# Nanobody substitutions against a Geminicoccus cupin domain-containing protein

Target sequence: MTNPRPQAFDPDLAIPPEGEATLEGYASDDGVLTTGTWTHAGGRLSAEFAYDEVCILLSGHVRLTDHSGYTAEFKAGETFVIPKGFKGTWETIEPVLKHYVIFDPSRKTS

Starting nanobody, numbered sequentially like the target: QVQLVESGGGLVQPGRSLRLSCAASGYTIRGKSMAWYRQAPGKQRELVASINGHGTKLYADSVKGRFTISRDNGKNTVYLQMNSLKPEDTAVYYCNVPSGNYWGQGTQVTVSS

All structures and binding effects here come from computation rather than measurement.

## 1. Candidate G53W/L58M

Q: In the binder's CDR2, Gly53 makes a backbone hydrogen bond to target Arg107, and Leu58 rests against target Trp38, Leu45 and Ala47. What does G53W/L58M do?

A: Computed binding drops sharply, and the binder cannot be placed reliably. Either substitution could be responsible.

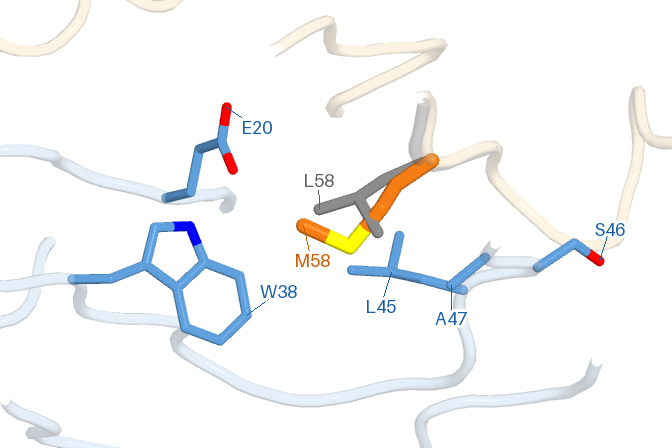
L58M overlaid on the earlier pose near target Trp38, Leu45 and Ala47, with the old side chain gray, the new one orange and target residues blue. Dashes in these pictures mark polar contacts in a single prediction; the description keeps to bonds found in a majority of the models.

## 2. Candidate G53R/P98G

Q: Binder Gly53 bonds to target Arg107, while Pro98 in CDR3 lies against target Ala21 and Thr22. How does G53R/P98G fare?

A: It ranks far higher and becomes the working design. Arg53 keeps the backbone bond and adds packing against target Thr34. Gly98 pairs its backbone with target Thr22, perhaps using the amide hydrogen that proline lacks, although binder Ser99 loses its bond to target Glu24. The gain cannot be assigned to either substitution alone.

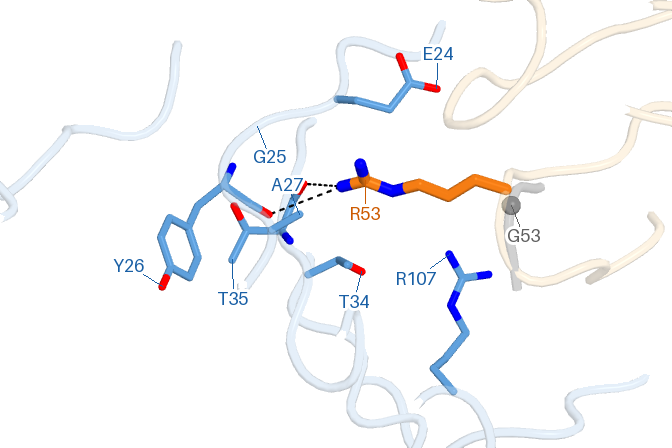
G53R near target Glu24, Thr34 and Arg107.

## 3. Candidate Y59N

Q: Binder Tyr59, in CDR2, pairs its backbone with that of target Ser46. What follows from Y59N?

A: Predicted affinity holds level, and Tyr59 stays. Asparagine makes the same backbone bond, suggesting that the ring contributes little.

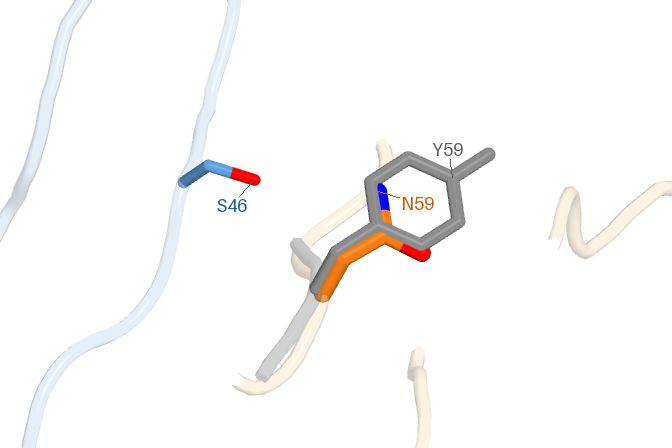
Y59N beside target Ser46.

## 4. Candidate L58V

Q: Binder Leu58 sits on the nonpolar patch of target Trp38, Leu45 and Ala47. What about L58V?

A: It ranks far lower, with no dependable docking. Valine is also nonpolar, but may be too short to fill the space as leucine does.

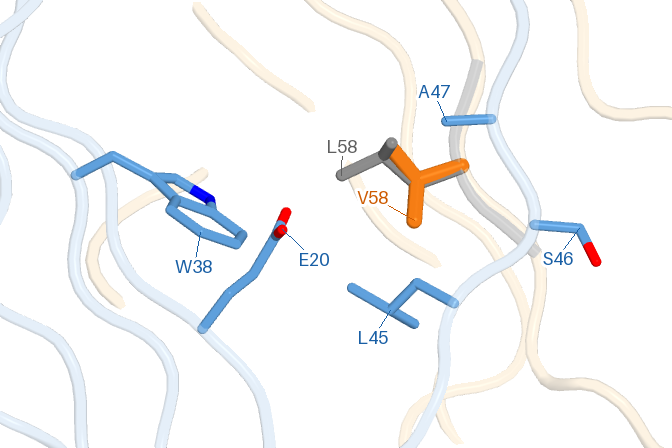
L58V superimposed on the earlier pose near target Trp38, Leu45 and Ala47.

## 5. Candidate S50G

Q: Binder Ser50, in CDR2, hydrogen-bonds to target Glu20. What is the effect of S50G?

A: Predicted affinity falls steeply, and the binder's position becomes uncertain. Losing the hydroxyl probably deprives the target's carboxylate of a well-placed partner.

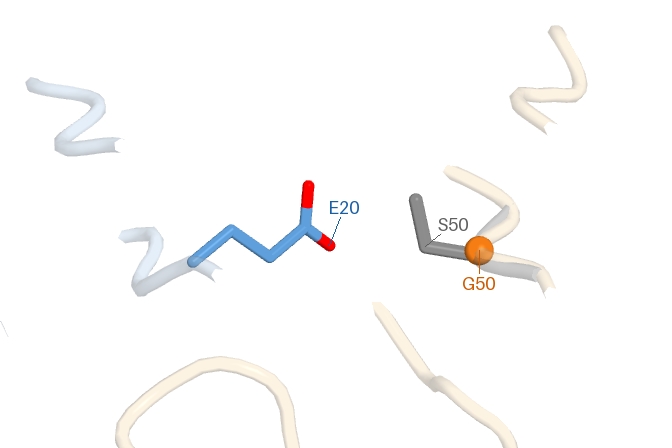
S50G overlaid on the earlier pose beside target Glu20.

## 6. Candidate S50T

Q: S50T keeps a hydroxyl where binder Ser50 meets target Glu20 and adds a methyl group. How does it compare?

A: Computed binding goes far down, without a trustworthy pose. A hydroxyl alone seems insufficient, and the extra branch may crowd the site.

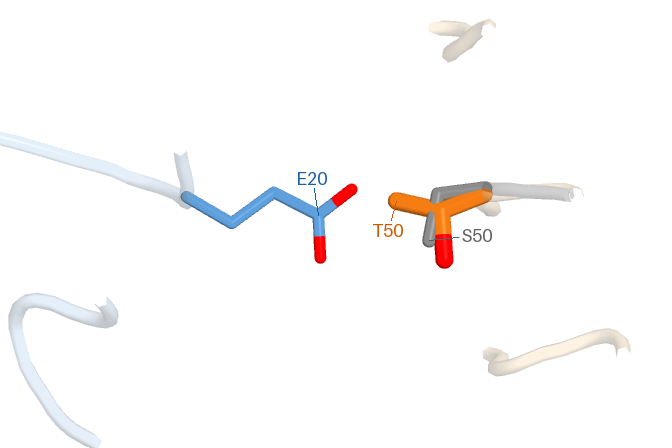
S50T superimposed on the earlier pose beside target Glu20.

## 7. Candidate S50N/R53K

Q: Binder Ser50 bonds to target Glu20, and Arg53 contacts target Thr34 and Arg107. What happens with S50N/R53K?

A: The pair ranks far lower and yields no reliable complex. Both substitutions preserve broad chemistry while changing shape, but this candidate cannot separate their effects.

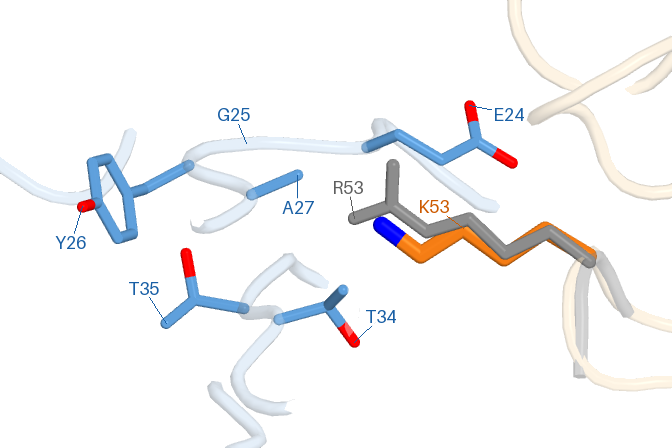
R53K overlaid on the earlier pose near target Glu24, Tyr26 and Thr34.

## 8. Candidate S99V

Q: Binder Ser99, in CDR3, now only grazes target Thr22. What does S99V bring?

A: A large fall in predicted affinity, with the binding mode left unresolved. So light a contact does not explain this, though branched valine might disturb the loop's shape.

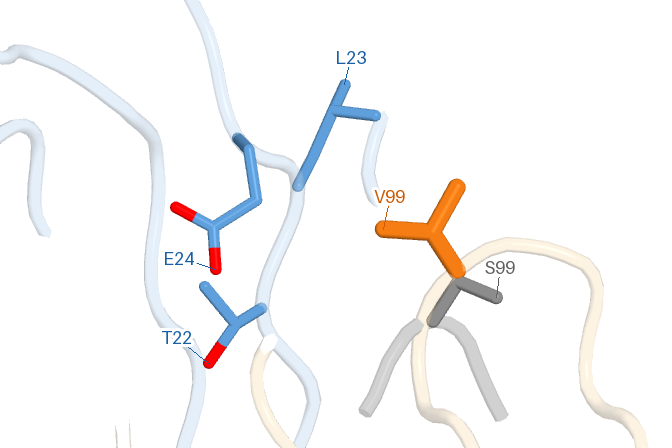
S99V near target Thr22, Leu23 and Glu24.

## 9. Candidate N52D

Q: Binder Asn52, in CDR2, brushes target Ile102. How does N52D rank?

A: Lower. Aspartate keeps the same faint contact, so the contacts offer no explanation. A negative charge may be unwelcome beside a nonpolar residue.

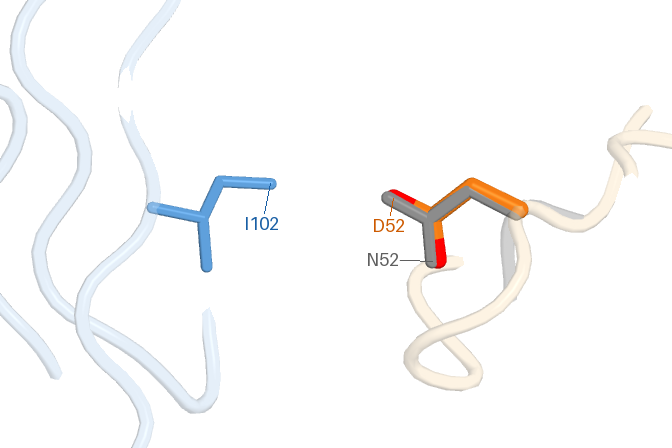
N52D beside target Ile102.

## 10. Candidate L58K

Q: L58K puts a long, charged side chain where binder Leu58 meets target Trp38, Leu45 and Ala47. What is the result?

A: Computed binding goes down heavily, and no convincing pose emerges. Burying a charge on this greasy patch is likely to be costly.

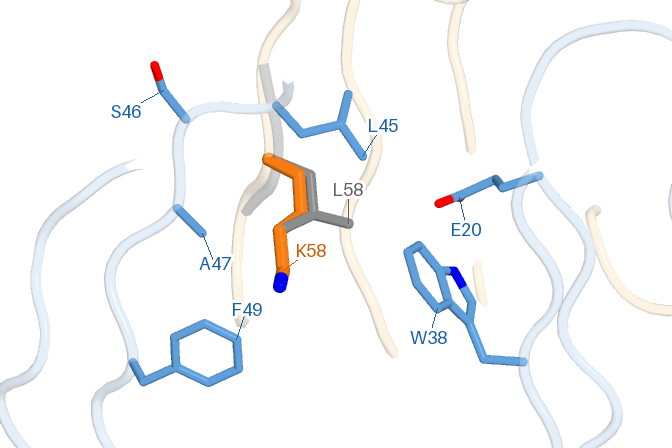
L58K superimposed on the earlier pose near target Trp38, Leu45 and Ala47.

## 11. Candidate S50E

Q: Binder Ser50 donates a hydrogen bond to target Glu20. Where does S50E lead?

A: To a far lower rank and an uncertain placement. Glutamate probably brings both excess bulk and repulsion between two carboxylates.

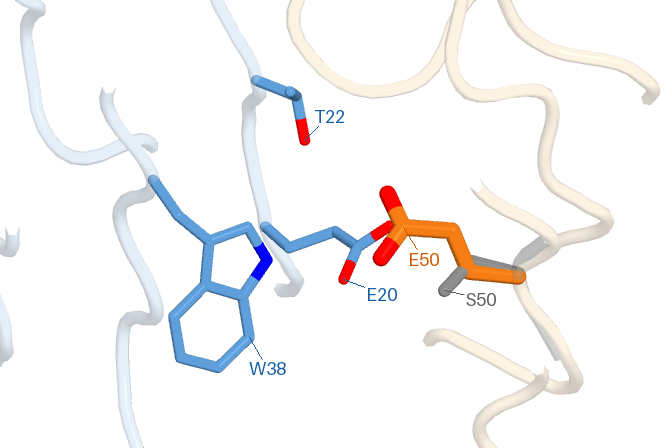
S50E overlaid on the earlier pose near target Glu20, Thr22 and Trp38.

## 12. Candidate T56G

Q: Binder Thr56, in CDR2, leans on target Phe49. What does T56G change?

A: Predicted affinity rises, and this becomes the working design. Gly56 makes only a glancing contact with target Tyr51, so added packing is not the explanation. Glycine may let the loop settle more comfortably.

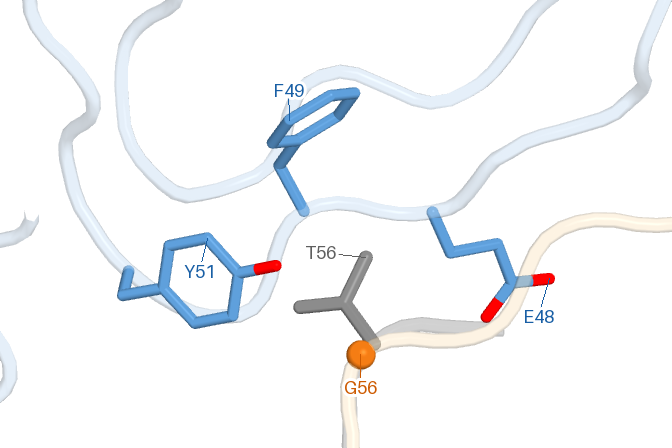
T56G near target Glu48, Phe49 and Tyr51.

## 13. Candidate R53K

Q: Binder Arg53 now lies against target Glu24 and Thr34, bonds to the backbones of target Tyr26 and Thr35, and keeps its own backbone bond to target Arg107. How does R53K do alone?

A: It ranks far lower, and the docking is unreliable. Positive charge is apparently not enough, as lysine lacks arginine's broad, flat group of hydrogen-bond donors.

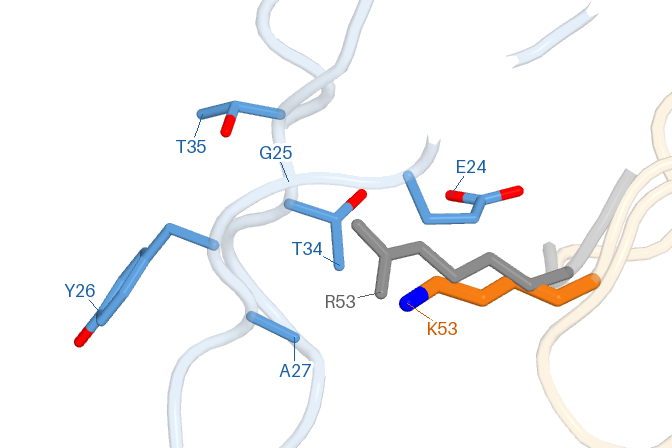
R53K near target Glu24, Tyr26, Thr34 and Thr35.

## 14. Candidate G100R

Q: Binder Gly100, in CDR3, has no consistent contact with the target. What comes of G100R?

A: Computed binding goes up, and the working design takes on Arg100. It packs against target Pro16 and Ala21, bonds to the backbones of target Glu18 and Glu20, and forms a salt bridge with Glu18. Binder Gln44 also gains contact with Glu18. A long, positive side chain appears well suited to this acidic loop.

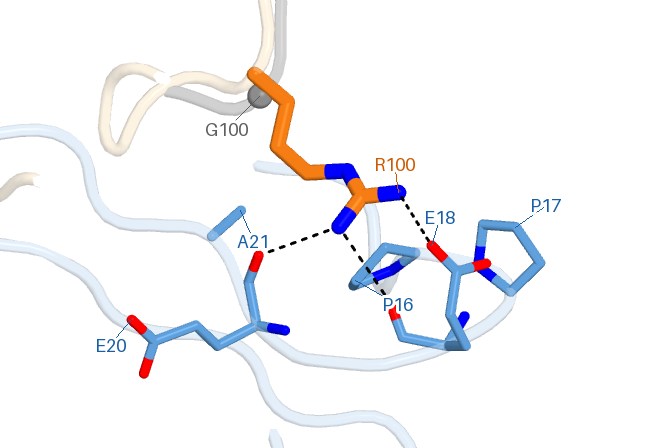
G100R near target Pro16, Glu18, Glu20 and Ala21.

## 15. Candidate H54E

Q: Binder His54, in CDR2, bonds to target Thr34 and Asp104 and nestles against them, Tyr51 and Ile102. What does H54E do?

A: The rank is essentially unchanged, and His54 stays. Glutamate loses target Asp104 but keeps the other partners. Binder Arg53 shifts a backbone contact from target Tyr26 to Gly25, binder Asp61 gains a bond to target Ser46, and binder Lys32 leaves target Glu24. These changes may roughly cancel.

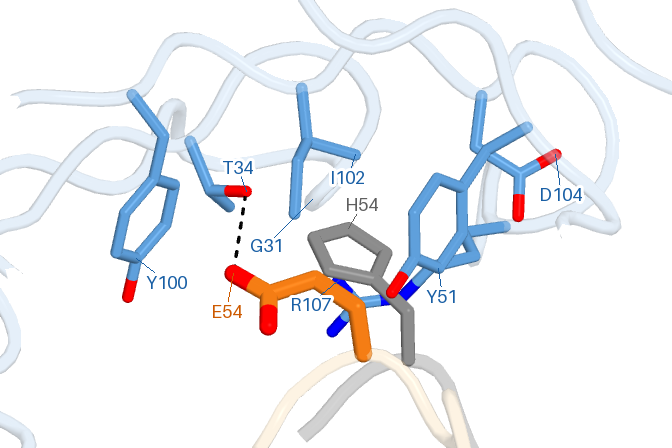
H54E near target Thr34, Tyr51, Ile102 and Asp104.

## 16. Candidate S33R

Q: Binder Ser33, in CDR1, touches target Thr22 and bonds to target Glu24 through both backbone and side chain. How does S33R fare?

A: Predicted affinity falls a long way. Arg33 gains a salt bridge to target Glu20 and a bond to Thr22, but loses the side-chain bond to Glu24. Nearby contacts rearrange, with binder Lys32 and Gln44 leaving target Glu24 and Glu18, respectively. The added bulk may disrupt more than the salt bridge repays.

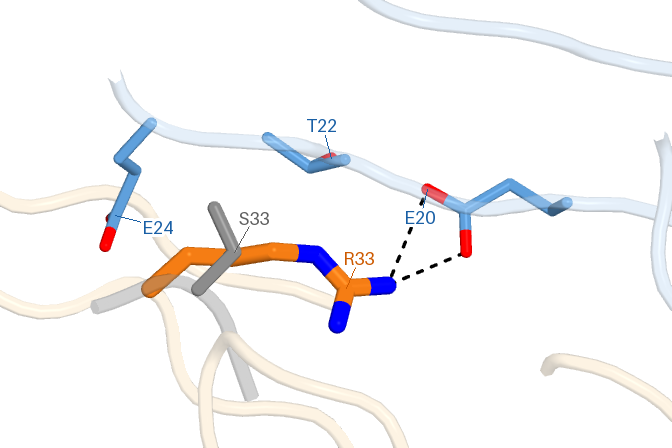
S33R near target Glu20, Thr22 and Glu24.

## 17. Candidate S50N

Q: What happens when S50N alone replaces binder Ser50, the hydrogen-bond partner of target Glu20?

A: The candidate ranks far lower. Asparagine still bonds to Glu20, but binder Arg100 loses its salt bridge and hydrogen bond to target Glu18, and binder Asp61 loses packing against target Arg44. The larger residue may nudge the whole interface out of alignment.

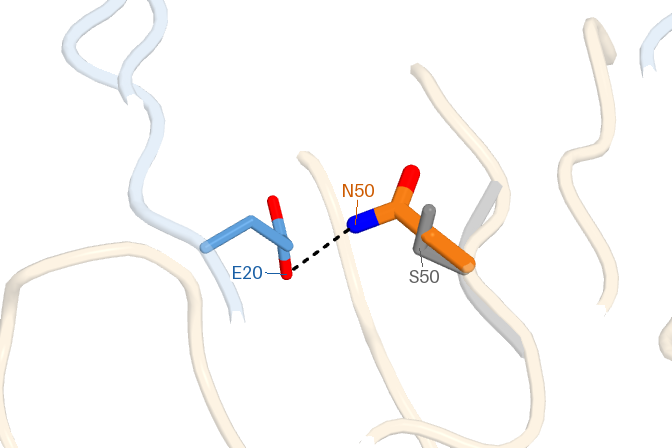
S50N beside target Glu20.

## 18. Candidate R53Y

Q: Binder Arg53 contacts target Glu24, Tyr26, Thr34, Thr35 and Arg107. What is the effect of R53Y?

A: Computed binding goes sharply down, leaving the pose in doubt. A stiff ring with a single hydroxyl probably cannot reproduce arginine's bonds to the target backbone.

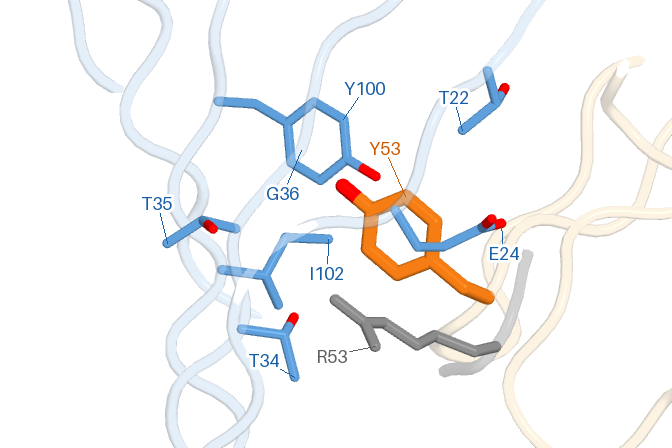
R53Y superimposed on the earlier pose near target Glu24, Thr34 and Thr35.

## 19. Candidate G56I

Q: Binder Gly56 just reaches target Tyr51. How does G56I compare?

A: Predicted affinity drops greatly, and no reliable complex is found. Isoleucine, like the original threonine, branches close to the backbone, which may strain or crowd this loop.

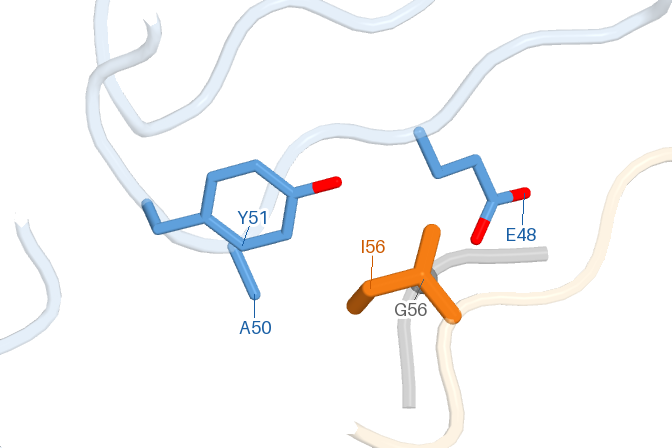
G56I overlaid on the earlier pose near target Glu48, Ala50 and Tyr51.

## What the predictions favor

The best design carries G53R/T56G/P98G/G100R. It ranks far higher than the starting nanobody, and its interface is modelled with confidence.

Final sequence: QVQLVESGGGLVQPGRSLRLSCAASGYTIRGKSMAWYRQAPGKQRELVASINRHGGKLYADSVKGRFTISRDNGKNTVYLQMNSLKPEDTAVYYCNVGSRNYWGQGTQVTVSS

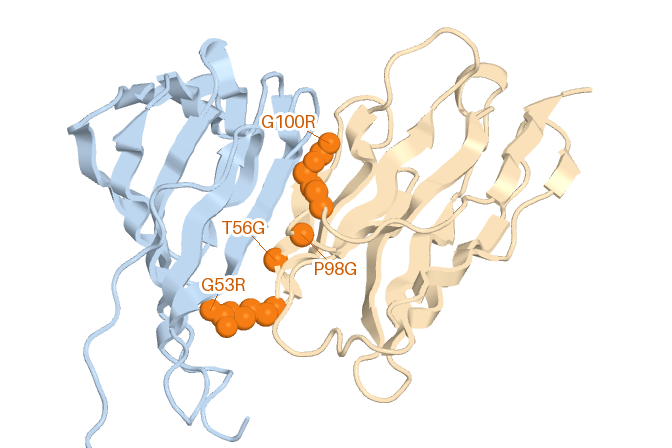
The final complex, with the target pale blue, the binder pale orange and side chains that differ from the start as orange spheres.

The predictions favor arginine at two binder positions. Arg53 reaches the backbones of target Tyr26 and Thr35, while Arg100 engages the acidic loop at target Glu18. Binder Leu58 suits the nonpolar patch of target Trp38, Leu45 and Ala47.

Elsewhere they favor small binder residues: Ser50 facing target Glu20, Ser33 facing target Glu24, and glycine at 56. Gly98 and Ser99 pair their backbones with target Thr22, although P98G is never tested alone. Positions 54 and 59 look more tolerant, accepting glutamate and asparagine, respectively, with little predicted change.

The substitutions to avoid, by these predictions, are glycine or larger residues at binder position 50, lysine or tyrosine at 53, valine or lysine at 58, branched side chains at 56 and 99, aspartate at 52 and arginine at 33. Close fit seems to matter as much as charge, since a new salt bridge or a preserved hydrogen bond can still accompany much weaker computed binding.